# Antibody designs against a DUF2158 domain-containing protein

The target is a DUF2158 domain-containing protein from Pseudomonadota.

Target sequence: MEFKPGDVVRLKSGGPAMTVESVGDHYMTGETGVTCVWFEKVGNKSNNKRERFSPVVLEHFKPGIGAISVRR

Starting antibody Fv, numbered sequentially along each chain: VH: QVQLQQSGPRLVRPSQTLSLTCAISGDSVSSQGMVWSWIRQSPSRGLEWLGRTFYKGRWYNDYAVSVKSRITVNPDTSRNQFTLQLNSVTPEDTALYYCARFHGIWLSYDIWGQGTLVTVSS VL: QSALTQPASVSGSPGQSITISCTGTSSNIGSSDYVSWYQQHPDKAPKVLLYEVDFQASGVSSRFSGSKSGNTASLTISGLQAEDQADYHCSSDAGKNTEVFGGGTKLTVL

The predicted pose of the binder on its target:
Amino acid sequence: MEFKPGDVVRLKSGGPAMTVESVGDHYMTGETGVTCVWFEKVGNKSNNKRERFSPVVLEHFKPGIGAISVRR
Amino acid sequence: QVQLQQSGPRLVRPSQTLSLTCAISGDSVSSQGMVWSWIRQSPSRGLEWLGRTFYKGRWYNDYAVSVKSRITVNPDTSRNQFTLQLNSVTPEDTALYYCARFHGIWLSYDIWGQGTLVTVSS
Amino acid sequence: QSALTQPASVSGSPGQSITISCTGTSSNIGSSDYVSWYQQHPDKAPKVLLYEVDFQASGVSSRFSGSKSGNTASLTISGLQAEDQADYHCSSDAGKNTEVFGGGTKLTVL
Repeated sequence: MEFKPGDVVRLKSGGPAMTVESVGDHYMTGETGVTCVWFEKVGNKSNNKRERFSPVVLEHFKPGIGAISVRR
Repeated sequence: QVQLQQSGPRLVRPSQTLSLTCAISGDSVSSQGMVWSWIRQSPSRGLEWLGRTFYKGRWYNDYAVSVKSRITVNPDTSRNQFTLQLNSVTPEDTALYYCARFHGIWLSYDIWGQGTLVTVSS
Repeated sequence: QSALTQPASVSGSPGQSITISCTGTSSNIGSSDYVSWYQQHPDKAPKVLLYEVDFQASGVSSRFSGSKSGNTASLTISGLQAEDQADYHCSSDAGKNTEVFGGGTKLTVL
């Protein structure tokens, strides 16, 4: 699976939408890392988060409209 | 859950070979993207990286210049462990020895063994 | 002596911010972003705090932040808590497939 800077992704197991910042290989291990950024709310505070992931745990994601204000 | 369990003698005489073993559970010594290192700690030198072994299509080793002539780090896939051998030890090799896993995605030592205090003296 | 120079000790009060420096050379910190920070409580193995200069490791609070300028990397701990009292070690790639560590810094929370 190929990822590029600017892609919107999420963990295959679920979680917040994230934006790919960079993709690069570690010179010794050859492992590809995908650096992602997103916001995380803890209580009333929003924090910028940045983390490196293996490509195999990520999927491309198109965030939809949030909660349906539908009723019931 | 990945764990590293160390074993080996705690007292070694000068000029002999120090041998330590690091047994791995929850991961494989041949796992792609993981690197297995020995790191020691002493009051005078702090943490000191000694060397590593890792599998990337074949086995690789890298060693610190200070010990390169005396050190060997070997994987053992059948027992899922890796070993340290340090030849011709002196009292300056007295230290707390750790094995540790370097994670190729998170670019750091994320799992450490419990430590083995090795004293080199007559 | 260690290949990377850290202050031997630093201190601060609960709620304050402190910074621990880690100075190397152009052969390690000056040419590599593979810089990590480790926390070590007494009689425990080191635990990674930061990797690649400024990424928090899994489960590590954003109170721990990192930076690098020239040959010096820095760890900043904001909002000091009693549990932050520990030894702190920096590390860097050092070229030719080698690694180096700092001598360690003892943080006392008063």

All structures and outcomes described here are computed predictions, and none has been measured in an experiment.

## VL Phe55Asp

Can aspartate stand in for VL Phe55, which rests against the target's Thr35, Arg50 and Glu51? Computed binding goes down sharply, and the model finds no reliable binding position. A small, charged side chain probably cannot cover the surface that the ring does. The starting design remains the parent, the best so far and the basis for the next design.

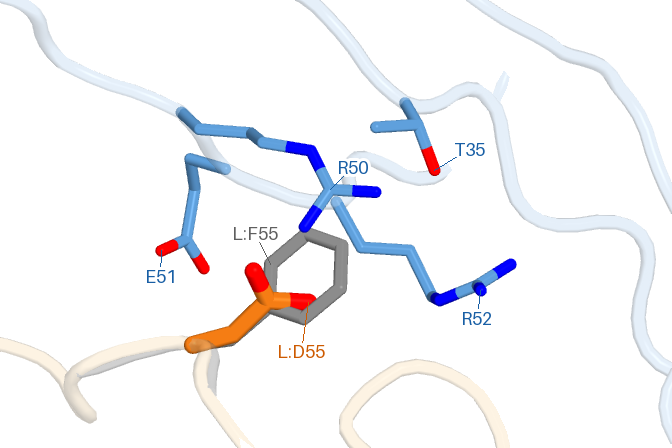
VL Phe55Asp overlaid on the parent's pose, with the old side chain gray, the new one orange, and target Thr35, Arg50, Glu51 and Arg52 blue. In every panel, a dashed line is a polar contact in that particular model; some don't hold up in repeat predictions, and the text doesn't count them.

## VH Lys56Tyr

VH Lys56 hydrogen-bonds to the backbone of target Met28 and lies against Thr29. What happens with tyrosine here? The design comes out far behind in the prediction, with its placement uncertain. A rigid ring likely cannot reach the backbone as the flexible lysine does.

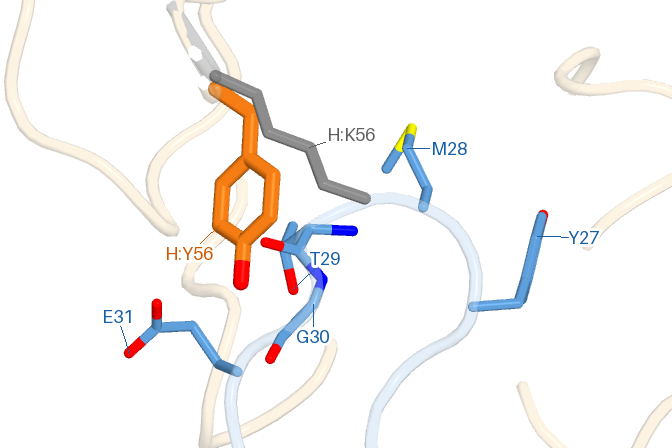
VH Lys56Tyr overlaid on the parent's pose, beside target Tyr27 through Glu31.

## VH Gly33Leu

What does leucine do in place of VH Gly33, which only grazes target Thr29 and Glu31? It is expected to reduce affinity greatly. No dependable contacts emerge, but CDR-H1 may lack room for a side chain here, or need a backbone shape that favors glycine.

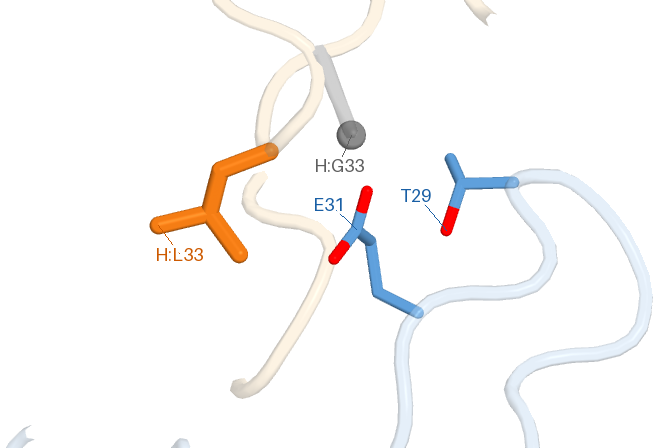
VH Gly33Leu with target Thr29 and Glu31.

## VH Met34Ser + VH Trp106Asn

VH Met34 has no consistent target contact, while VH Trp106 hydrogen-bonds to target Glu51 and the backbone of Arg52. How do serine and asparagine fare in their places? The pair is computed to be unfavorable, and the complex is poorly defined. Losing the tryptophan's bonds is a plausible cause, though the two replacements cannot be judged separately.

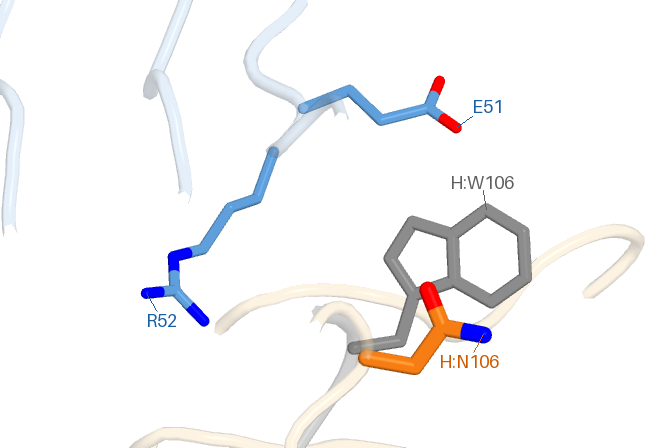
VH Trp106Asn with target Glu51 and Arg52.

## VH Gly104Gln

In CDR-H3, VH Gly104 brushes target His26, Thr29 and Glu31. Does glutamine suit these polar neighbors? Computed binding goes down steeply, and no clear arrangement emerges. Glutamine can form hydrogen bonds, but its bulk may crowd the target or reshape the loop.

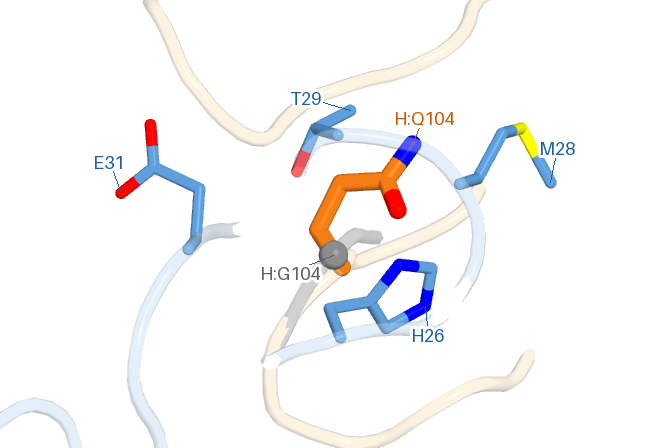
VH Gly104Gln with target His26, Met28, Thr29 and Glu31.

## VL Asp54Trp

VL Asp54 forms a salt bridge with target Arg50. How does tryptophan compare? It comes out behind in the prediction, without a trustworthy pose. An aromatic ring can stack against arginine, but here that apparently does not make up for the missing negative charge.

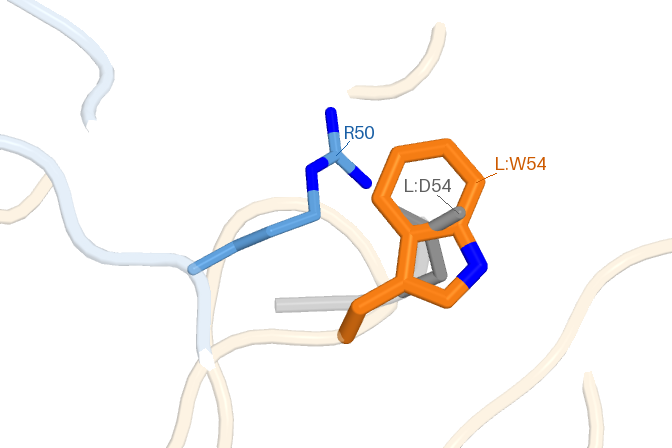
VL Asp54Trp with target Arg50.

## VH Gly33Ser + VL Asp93Arg

VH Gly33 sits at the edge of target Thr29 and Glu31, and VL Asp93 touches and hydrogen-bonds to target Tyr27. What if they become serine and arginine? The combination is computed to be strongly unfavorable. Its contacts are uncertain. The long, positive arginine may disrupt the Tyr27 contact, serine may disturb the loop, or both.

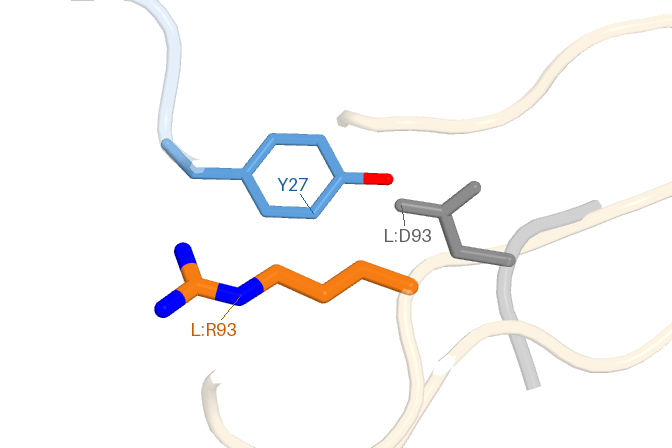
VL Asp93Arg with target Tyr27.

## VH Gly104Ile

Would a hydrophobic side chain suit VH Gly104, with its faint contacts to target His26, Thr29 and Glu31? Isoleucine is expected to reduce affinity substantially, and the model cannot settle on a complex. Since polar glutamine fares similarly, size or backbone freedom probably matters more than polarity.

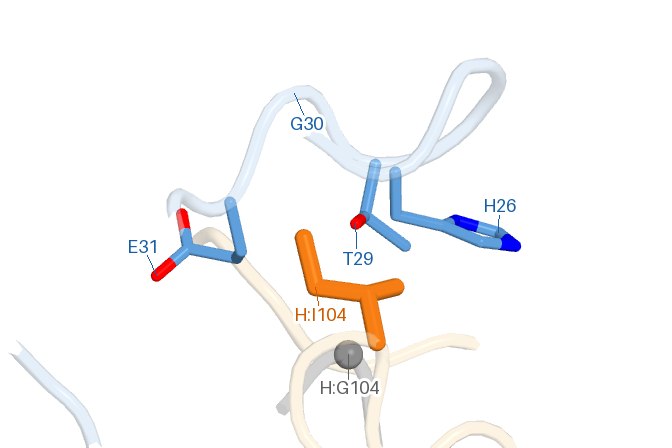
VH Gly104Ile overlaid on the parent's pose, near target His26, Thr29, Gly30 and Glu31.

## VL Asp54Gly

What if VL Asp54, the charged partner of target Arg50, loses its side chain altogether? With glycine, computed binding goes down by a wide margin, and the pose is unreliable. Both replacements here remove the acid, which points to the salt bridge. Glycine may also loosen CDR-L2.

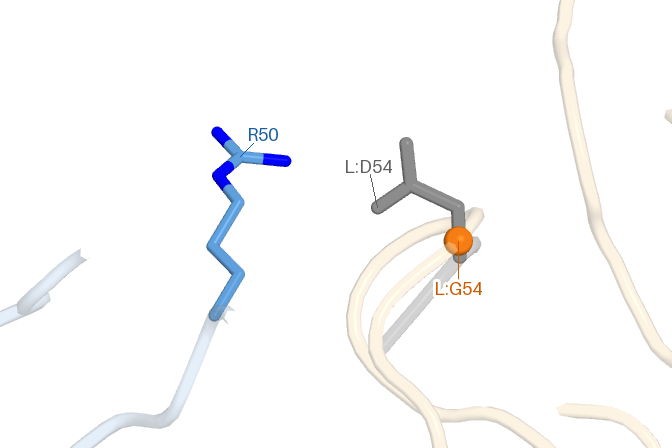
VL Asp54Gly with target Arg50.

## VH Arg52Leu + VH Lys56Leu

VH Arg52 lies against target Met28, while VH Lys56 bonds to that methionine's backbone and touches Thr29. How do two leucines perform? They come out far behind in the prediction, with no well-defined interface. Leucine's side chain cannot supply the lysine's hydrogen bond, a possible cause, although either replacement could be responsible.

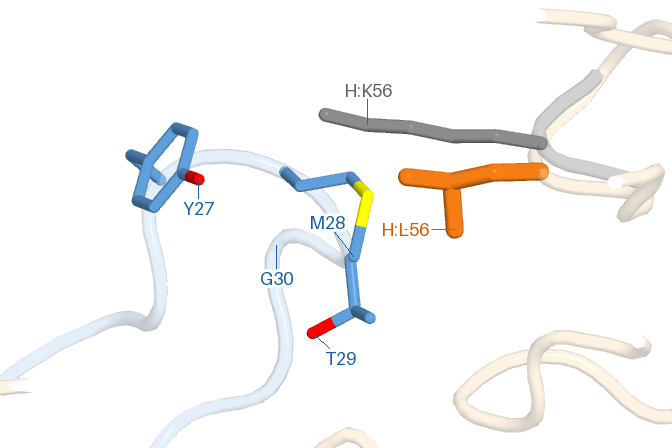
VH Lys56Leu overlaid on the parent's pose, beside target Tyr27 through Gly30.

## VH Gly33Asn

Asparagine often substitutes for glycine in turns. Can it do so at VH Gly33, just within reach of target Thr29 and Glu31? The replacement is computed to be highly unfavorable and leaves the placement in doubt. Taken with leucine, it suggests that this spot has little tolerance for a side chain. The parent is still the starting design.

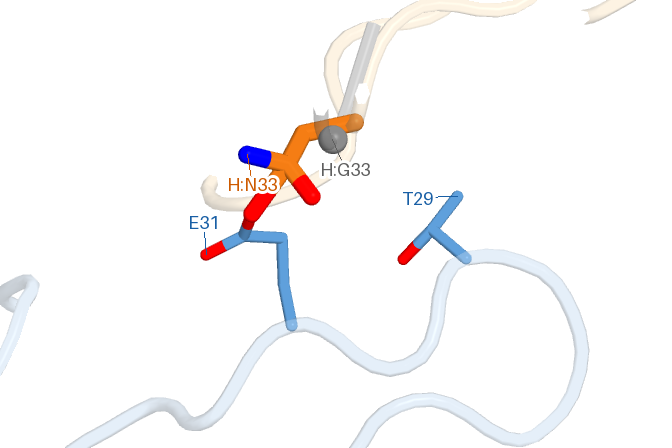
VH Gly33Asn with target Thr29 and Glu31.

## VH Ile105Thr

VH Ile105 nestles against target Arg52, Phe53 and Ser54. Does threonine, with similar branching, serve the same role? Computed binding goes down heavily. There is no firm structure to inspect, but a smaller, more polar residue likely covers this patch less well.

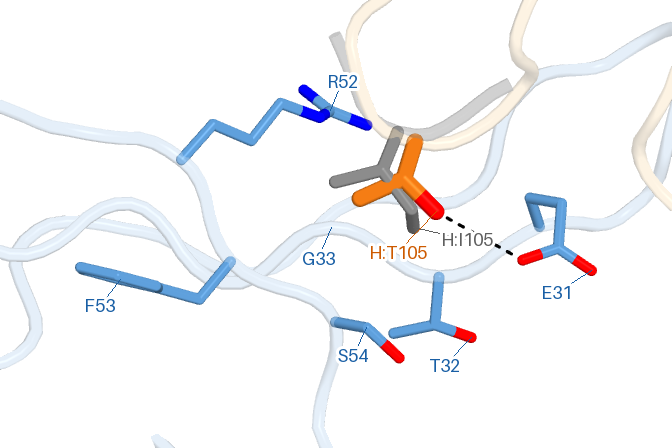
VH Ile105Thr with target Glu31 through Gly33 and Arg52 through Ser54.

## VH Arg52His + VH Phe102Tyr

VH Arg52 and VH Phe102 both contact target Met28, and the phenylalanine also meets His26. What follows from histidine and tyrosine at these positions? The pair is expected to enhance affinity and becomes the parent.

VH His52 keeps the Met28 contact, VH Tyr102 only skims target His26, and VL Asn97 now touches Met28. The pocket around the methionine may fit better, but neither replacement can be credited alone.

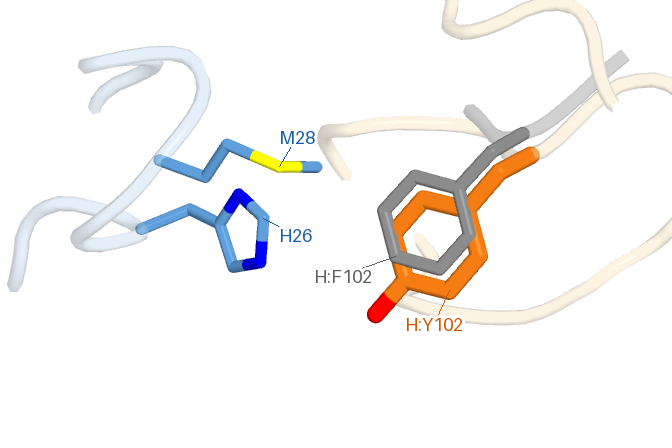
VH Phe102Tyr with target His26 and Met28.

## VH Phe54Met

VH Phe54 also leans on target Met28. How does methionine compare in the new parent? It comes out ahead in the prediction and is carried forward. VH Met54 contacts both Met28 and Thr29, perhaps because a flexible hydrophobic chain follows this target loop more closely than a flat ring.

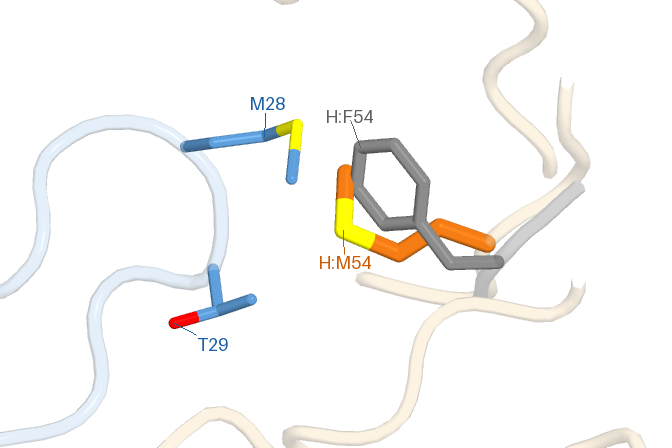
VH Phe54Met with target Met28 and Thr29.

## VL Tyr51Phe

The framework residue VL Tyr51 lies against target Arg52 and hydrogen-bonds to its backbone and to Glu51. What does removing the hydroxyl do? Computed binding goes up, and the replacement is kept.

VL Phe51 retains only the packing against Arg52. VH Ile105 gains contact with target Glu31, while VH Trp106 loses its bond to target Glu51 and VH Leu107 its contact with target Arg52. These shifts do not readily explain the gain. Possibly the hydroxyl's bonds fail to repay the cost of taking it out of water.

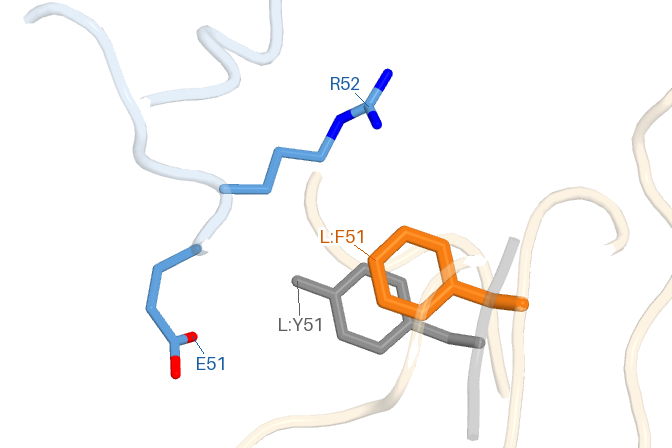
VL Tyr51Phe with target Glu51 and Arg52.

## VH Arg52His + VH Phe54Met + VH Phe102Tyr + VL Tyr51Phe

The best design overall carries these four replacements. It comes out far ahead of the start in the prediction, with a confidently modelled interface.

Final sequence: VH: QVQLQQSGPRLVRPSQTLSLTCAISGDSVSSQGMVWSWIRQSPSRGLEWLGHTMYKGRWYNDYAVSVKSRITVNPDTSRNQFTLQLNSVTPEDTALYYCARYHGIWLSYDIWGQGTLVTVSS VL: QSALTQPASVSGSPGQSITISCTGTSSNIGSSDYVSWYQQHPDKAPKVLLFEVDFQASGVSSRFSGSKSGNTASLTISGLQAEDQADYHCSSDAGKNTEVFGGGTKLTVL

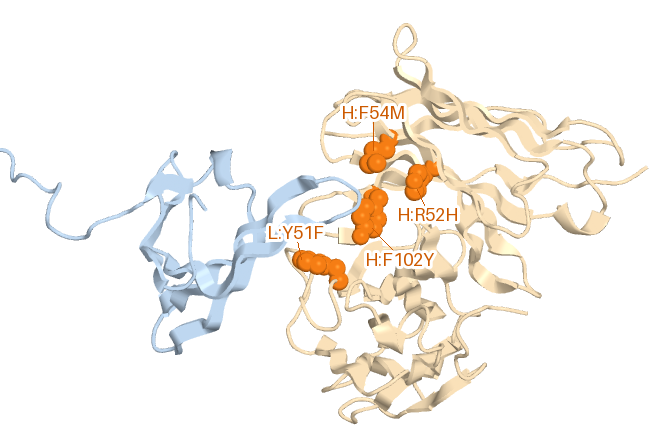
The whole final complex, with the target pale blue, the binder pale orange and the side chains that differ from the start as orange spheres.

## What this target wants from a binder

Around target Met28 and Thr29, the predictions favor close packing from VH Val35, His52 and Met54 and VL Asn97, with VH Lys56 donating a hydrogen bond to the target backbone. Nearby, target His26 meets aromatic and aliphatic side chains: VH Tyr102, VH Leu107 and VL Tyr34.

Along the target strand from Arg50 to Phe53, they favor acids combined with hydrophobic cover. VL Asp54 and Glu52 pair with target Arg50 and Arg52, respectively. VL Phe51, VL Phe55 and VH Ile105 supply nonpolar surface, and VH Trp106 bonds to the strand's backbone.

The predictions argue against adding bulk at VH Gly33 or Gly104, removing the acid at VL Asp54, exchanging VH Lys56 for a ring, or putting smaller polar residues at VL Phe55 or VH Ile105. Not every hydrogen bond needs preserving, however: at VL position 51, they prefer the ring without its hydroxyl.